Mutating an antibody Fv against uroporphyrin-III C-methyltransferase

The target is uroporphyrin-III C-methyltransferase: MIQVKRIYDSVTEDDGYRVLIDRLWPRGFSKEDAKVDLWMKEIAPSTELRKWFHHDPDKWMEFQQRYKDELVNKKELIDQLLKLEKEKKVITLLFSAKDREKNQAMVLIEVLRDKV

The starting antibody Fv is: VH: QVQLVQSGAEVKKPGASVKVSCKASGYTFTDNDIHWVRQAPGQGLEWMGYIDPDDGYTNYHQNFKDRVTMTRDTSISTAYMELSRLRSDDTAVYYCARTERDDEEPYPLDPWGQGTTVTVSS VL: DIVMSQSPSSLSASVGDRVTITCKSSQSLSVDPDEDNYLAWYQQKPGKSPKLLIYWADKRASGVPDRFSGSGSGTDFTLTISSLQPEDFATYYCQQFFSGYTFGQGTKLEIK

Predicted complex (target, then binder):
């Protein structure tokens, strides 16, 4: 099972293996407090794409396509996440954005579910 | 102009609590985080935590987690820091400072309030 | 916590001198080489609150004179004052904001 969760939400046992998919570390968290099992910053949108999007809702449709295009070149990381799901049973993709619907985690989980 | 104006000096006895206010002006209060930093006499700067005024989310440094409470009142653009169970080594100047809130890009502390001196003595 | 170490702890200098203050972090302050470094420099005069000088290692804050410059990357950072002015005698702090928030212990710059 692959699920998404905002990193600022409470940690629970149902989270399973916790994977941070932001390029930058979440503000104010120590590594001890964040309870992140893996920081896979390389799967996050490129710095250029992230700064261009800046969570602008008017750019959401184009952001999705551009991030999917970037993910075409990240097959090894996608395979690693699929392998982790099989090994750990539950993985949670962690993101920092306040917009729970228009963020990179929602694009990535769509791509991962299409590979199953 | 962006300003942070803090409440006046406080003198407290050990075991008491202190609540310092920080009134923001010149920007939309809920768009930026408010941090609290203290400085003991002759010492450096020590980060205590922050509050996101939009939803009230707080993040405290481990050293203060069990004694500090940060709150805000958005109707008057004011943040508060309360420190309980005061000790003499809590004597310090307490600053509030703003940082631009960006979920994916961290920013420095700018501007700072003028500071509030808290003296804890018998 | 990321530990920030400043050097020197204090120094004396004359008006017109070039002054260099260093700051070292226990961990890298950037995600990767050639990306932004999340380090700031602050100036604090006696009895006053800190004032932002430099952010993201090398960006001058608004209104900061050109004689102040920041440089460095990864774990090693430098604040340079190219021609010291009378108003520059103060204590200087570096601060990381990559993971949590921590300050260096400060560098006191005194008149010679």

All structures and effects described here are computed predictions rather than measurements, and real binding may differ.

The first mutant, H:Y57F in CDR-H2, is predicted to bind more tightly than the starting design. (H: and L: mark the antibody's heavy and light chains, each numbered sequentially, and residues without a prefix belong to the target.) The tyrosine rests against the target's Y8, while the phenylalanine meets both Y8 and F29. Elsewhere, H:R101 comes to lie against K98. Only a hydroxyl has been removed, so that polar group may be a poor fit beside these aromatic rings. This mutant becomes the template, the design on which further mutations are made and judged.

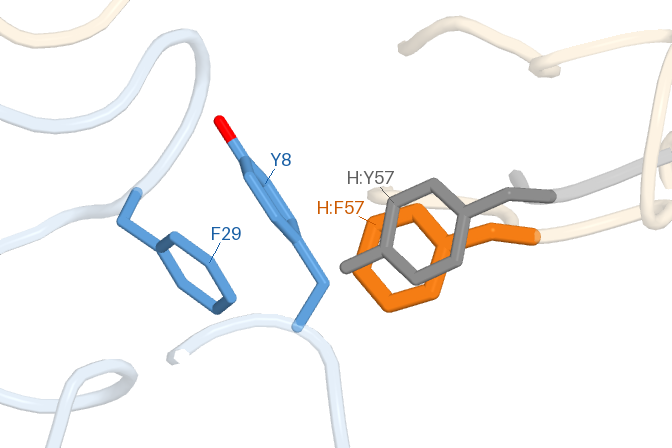
H:Y57F beside Y8 and F29, with the old side chain in gray, the new one in orange and target residues in blue. These views use one predicted model apiece and draw its polar contacts as dashes; only those that persist from model to model count as bonds in the text.

L:Y38V, in CDR-L1, is computed to be unfavorable. The tyrosine lies against the target's L24, whereas valine has no lasting contact with the target, probably because it is too short to reach. Contacts also lapse between H:N59 and G28 and between the side chain of L:V31 and K41. The template keeps its tyrosine.

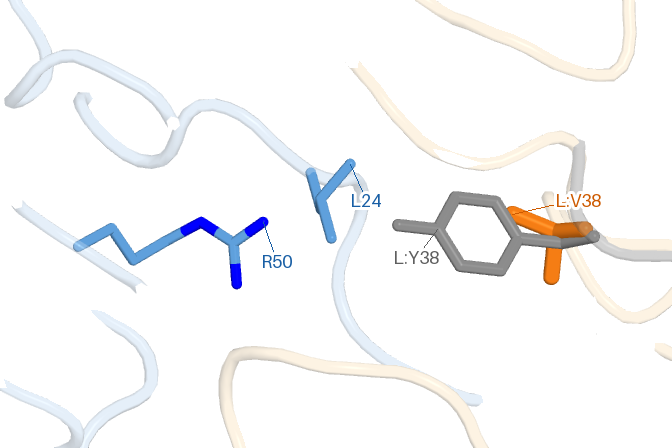
L:Y38V with target residues L24 and R50.

With L:S99M in CDR-L3, predicted binding is greatly improved. Serine only grazes W25, but methionine settles against W25 and K31. Its neighbors join in: L:F98 meets W39, and L:G100 forms a hydrogen bond with F29, backbone to backbone, although H:N59 no longer rests on G28. A long, flexible, nonpolar side chain suits a tryptophan ring and the hydrocarbon part of a lysine, and filling this space may seat the whole loop better. The mutation joins the template.

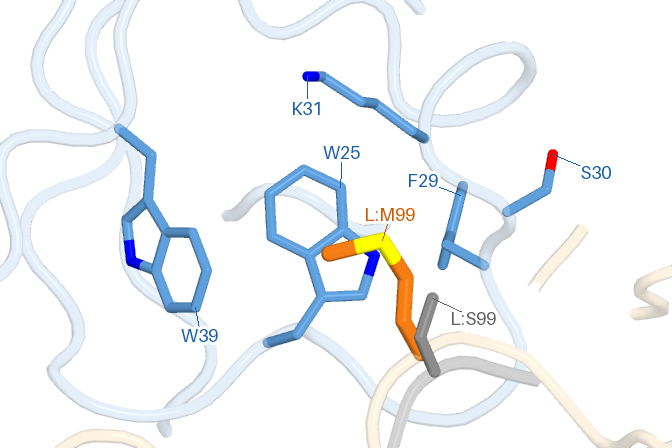
L:S99M among the target's W25, F29, S30, K31 and W39.

Shortening an acidic side chain in CDR-H3 with H:E104D leaves predicted binding essentially unchanged. Both residues sit against the target's H55 and hydrogen bond to it. The aspartate also touches R50 and bonds to it through its own backbone, while L:F98 loses W39. These changes may offset each other, and the template stays as it is.

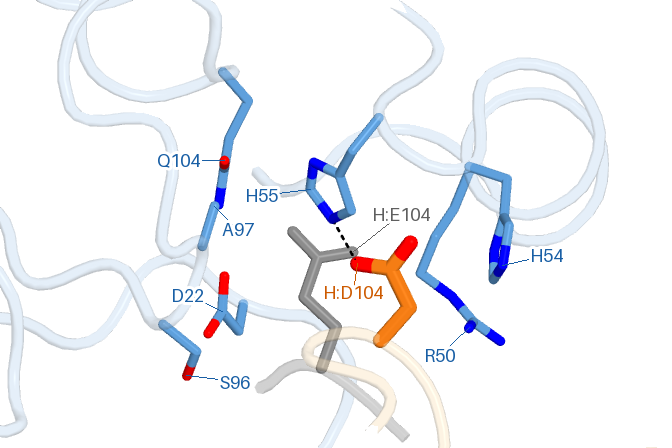
H:E104D and nearby target residues, including R50, H54 and H55.

L:M99R is expected to hurt. Arginine still lies against W25, but it gives up methionine's contact with K31, and the backbone hydrogen bond between L:G100 and F29 disappears. Length alone seems insufficient here, and a positive charge is plausibly unwelcome so near the target's lysine. Methionine stays.

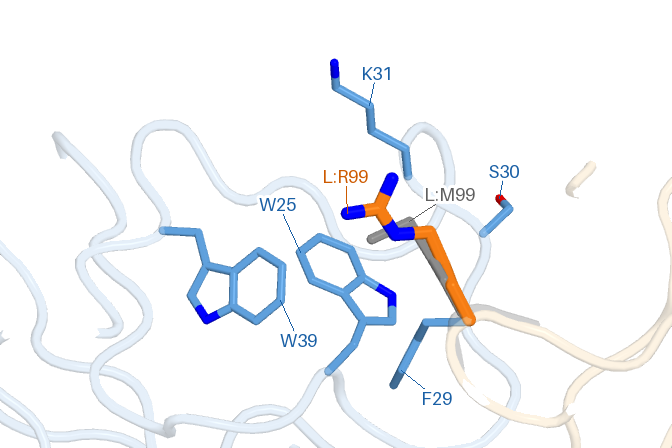
L:M99R with W25, F29, S30, K31 and W39 of the target.

For L:Y38M, the predicted effect is about neutral. Methionine only brushes L24, where tyrosine makes fuller contact, but H:P106 now leans on that leucine. Meanwhile H:D103 loses its salt bridge to R6, its contact with A97 and its hydrogen bond to the K98 backbone. The proline may partly compensate, though the contacts do not really explain why these losses cost so little. The mutation is not kept.

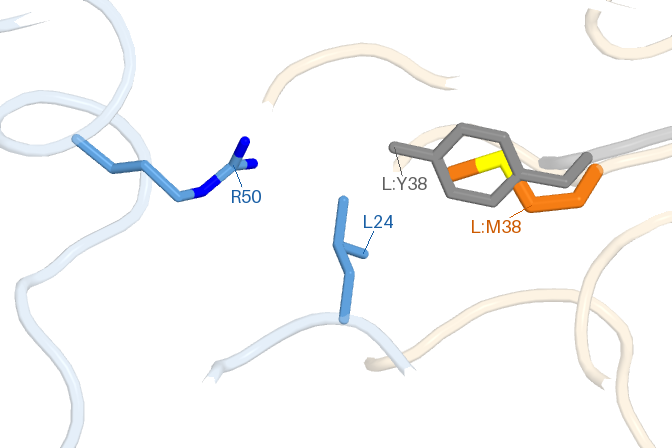
L:Y38M shown with the target's L24 and R50.

L:Y38V comes up again, now on the template containing L:S99M, and the mutant is predicted to bind more weakly. Valine again fails to hold the contact with L24, and H:Y50 parts from G28. A new salt bridge from H:D55 to K98 and new contacts from L:V31 and L:M99 to W39 do not make up the difference. Since methionine is tolerated, this position appears to need reach more than an aromatic ring. Tyrosine remains in place.

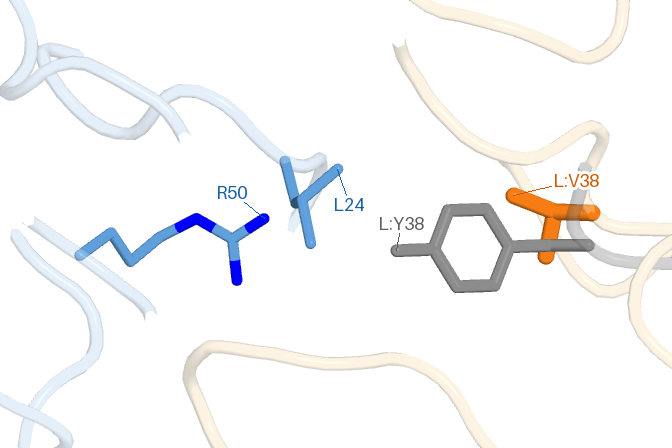
L:Y38V in a close-up with target residues L24 and R50.

The predicted effect of H:P106K, in CDR-H3, is positive. Proline makes only glancing contact with L24, whereas lysine hydrogen bonds to the W25 backbone and lies along R27. Elsewhere, H:N59 gains a hydrogen bond to the target's D33, H:D102 gains one to H54, and H:D103 meets H55. In exchange, H:Y50 lets go of R27 and H:D52 loses its salt bridge to K98. Lysine beside arginine might look unpromising, but its amine can donate to a backbone carbonyl, which may outweigh the repulsion. This mutant becomes the template.

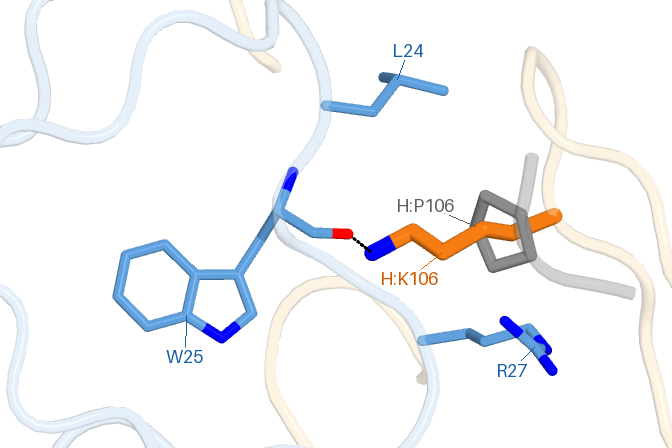
H:P106K next to the target's L24, W25 and R27.

Predicted binding is roughly unchanged by L:Y101N in CDR-L3. Tyrosine covers G28 and hydrogen bonds to its backbone, while the smaller asparagine hardly reaches it. The heavy chain may take up the slack: H:Y50 regains its hydrogen bond to the R27 backbone, H:D52 pairs with K98 again, and H:N59 meets F29. The template is left alone.

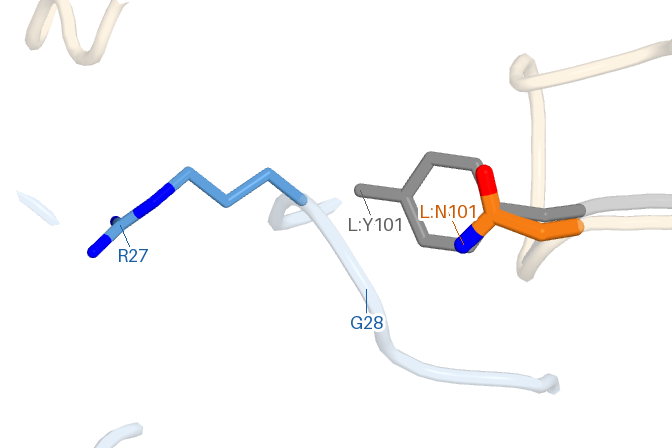
L:Y101N with target residues R27 and G28.

Enlarging an aromatic ring in the same loop with L:F98W is computed to be unfavorable. Phenylalanine contacts W39, and tryptophan extends this to L24 and W25. H:D52 also recovers its salt bridge to K98. However, H:K106 shifts from lying against R27 to lying against W25, and H:D103 leaves H55. The larger ring may disturb the neighboring CDR-H3, so touching more of the target need not mean a better fit. Phenylalanine is retained.

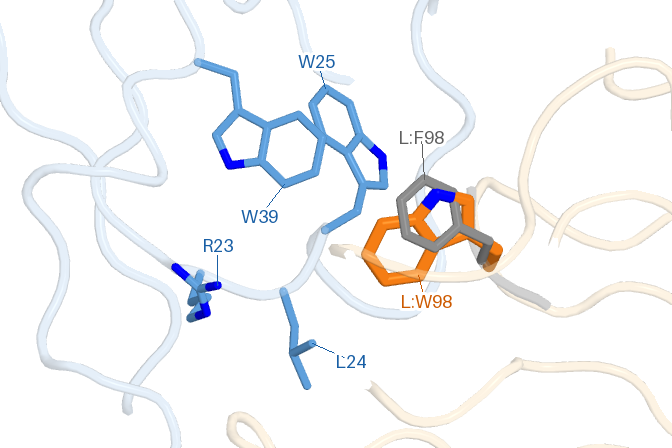
L:F98W alongside the target's R23, L24, W25 and W39.

The L:M99L mutant is predicted to bind far more weakly. In the current template, methionine touches W25, K31 and W39. Leucine keeps W25 and K31 but trades W39 for S30, and H:K106 comes away from R27. Both side chains are nonpolar, which points to shape: branched leucine may not fit where slender methionine does. The contact changes alone look too modest to explain so large a drop. The template keeps methionine.

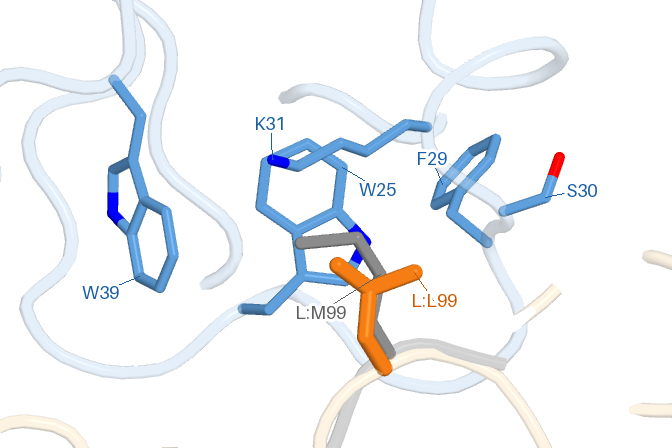
L:M99L amid target residues W25, F29, S30, K31 and W39.

H:R101P, in CDR-H3, reduces predicted binding. The arginine sits near the like charges of R27 and K98, yet it also lies against R27, which proline scarcely reaches. H:Y50 and H:D52 recover their contacts with R27 and K98, respectively, but H:F57 loses F29, H:N59 loses its hydrogen bond to D33, and H:E104 loses its salt bridge to R50. Any relief from repulsion seems outweighed by lost contact or by proline's constraint on the backbone. The mutation is dropped.

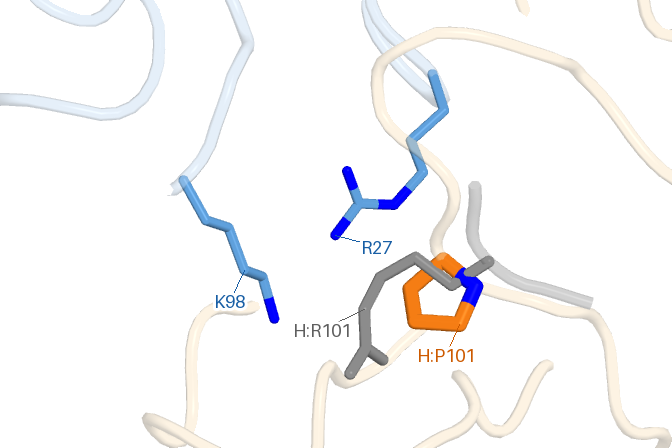
H:R101P with the target's R27 and K98.

In CDR-L1, L:D32W has a negative predicted effect. Aspartate forms a salt bridge with R23, while tryptophan rests against K41 and E42 instead. The salt bridge from H:D52 to K98 returns without rescuing the mutant. On this charged patch, a matching charge is probably worth more than a broad ring, and the aspartate stays.

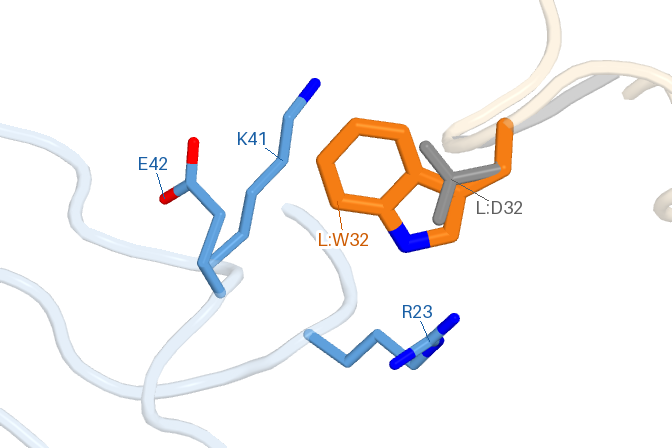
L:D32W near target residues R23, K41 and E42.

H:N59L, in CDR-H2, is expected to make little difference. Asparagine hydrogen bonds to the G28 backbone and to the target's D33, whereas leucine makes nonpolar contact with G28 and F29. H:Y50 bonds to the R27 backbone again and H:D52 pairs with K98, while L:M99 loses K31 and L:Y101 loses its hydrogen bond to G28. The trade of polar for nonpolar contact looks about even, and the template retains asparagine.

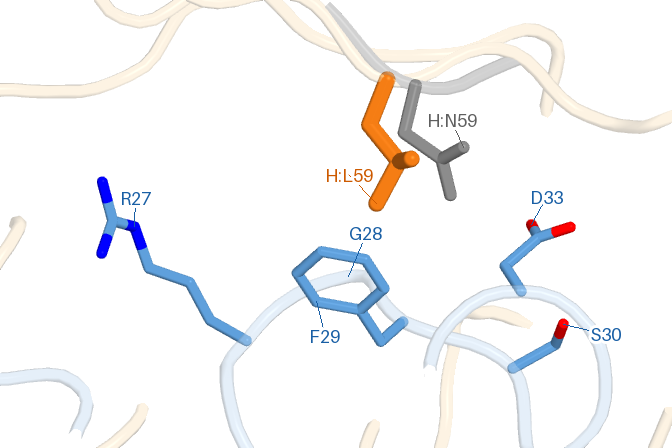
H:N59L with R27, G28, F29, S30 and D33 of the target.

Predicted binding is reduced with L:E35N in CDR-L1. Glutamate forms both a salt bridge to R23 and a hydrogen bond to T47, and neutral asparagine keeps only the latter. Farther away, H:K106 leaves R27 and H:D52 regains K98. Because the bond to T47 survives, the missing negative charge is the likeliest cause. The mutation is not carried forward.

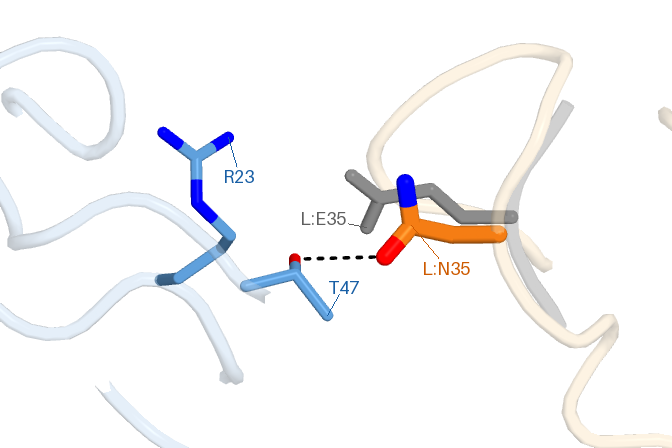
L:E35N beside the target's R23 and T47.

At the same position, L:E35I is expected to hurt. Isoleucine can replace neither the salt bridge to R23 nor the hydrogen bond to T47, and it finds no stable contact of its own. L:D32 also loses its salt bridge to R23, and the L:V31 backbone loses its hydrogen bond to K41. This suggests that glutamate helps hold the surrounding loop against the target, and it remains in the template.

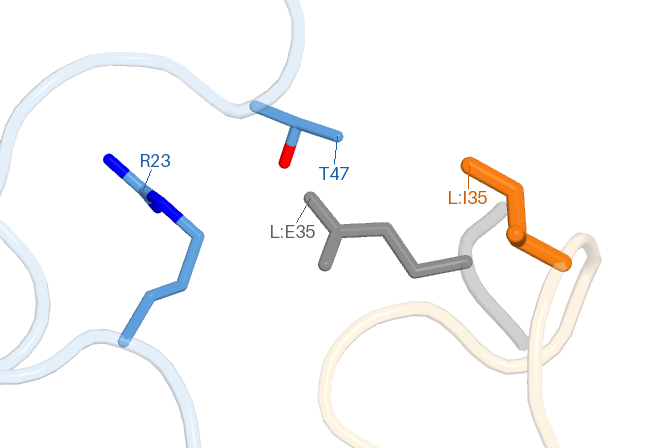
L:E35I with target residues R23 and T47.

H:F57H is computed to be about neutral. Histidine keeps phenylalanine's contact with Y8 but not with F29. H:N59 picks up F29 instead and gives up its hydrogen bond to D33. Direct contact with F29 therefore seems dispensable at this position, at least when a neighbor supplies it. Phenylalanine stays.

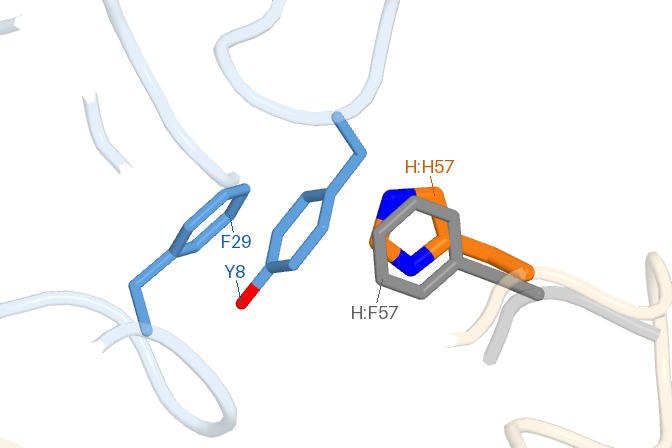
H:F57H next to the target's Y8 and F29.

The best design overall combines H:Y57F, L:S99M and H:P106K, and it is predicted to bind far more tightly than the starting Fv, with a confidently modelled interface.

Its sequence is: VH: QVQLVQSGAEVKKPGASVKVSCKASGYTFTDNDIHWVRQAPGQGLEWMGYIDPDDGFTNYHQNFKDRVTMTRDTSISTAYMELSRLRSDDTAVYYCARTERDDEEKYPLDPWGQGTTVTVSS VL: DIVMSQSPSSLSASVGDRVTITCKSSQSLSVDPDEDNYLAWYQQKPGKSPKLLIYWADKRASGVPDRFSGSGSGTDFTLTISSLQPEDFATYYCQQFFMGYTFGQGTKLEIK

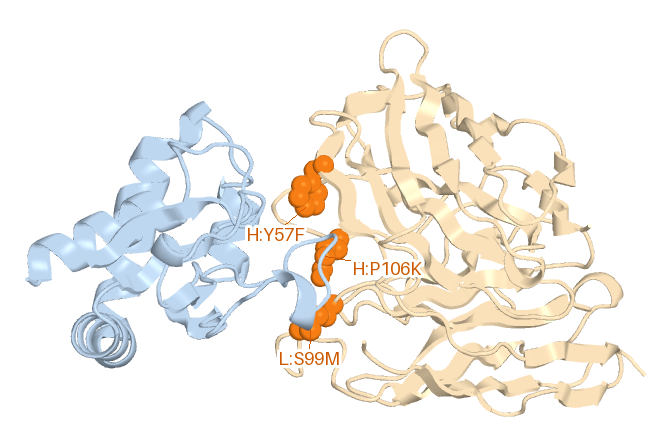
The whole final complex, with the target in pale blue, the antibody in pale orange and the side chains of H:Y57F, H:P106K and L:S99M as orange spheres.

The predictions favor a binder that fits closely around the target's L24, W25 and W39 and matches the charges nearby. The largest effects come at L:M99, where an unbranched, nonpolar side chain against W25, K31 and W39 is preferred to serine, arginine or leucine. Beside it, L:F98 fares better than a bulkier tryptophan, and L:Y38 seems to need enough length to approach L24, with methionine tolerated and valine disfavored. Near Y8 and F29, H:F57 is preferred to tyrosine, and histidine does about as well as phenylalanine.

Among the polar positions, the predictions favor acids at L:D32 and L:E35 facing R23, and lysine at H:K106 reaching the W25 backbone. The final model also pairs H:D33 and H:D52 with R27, H:D54 with K98, and H:K65 with the target's D33, though no mutant tests those positions. There appears to be some freedom at H:E104, which accepts a shorter acid beside R50 and H55, and at H:N59 and L:Y101, which accept leucine and asparagine, respectively. The changes to avoid, by these predictions, are removing the acids that face R23, replacing H:R101 with proline, and assuming that one hydrophobic side chain can stand in for another around L24 and W25 regardless of its length and shape.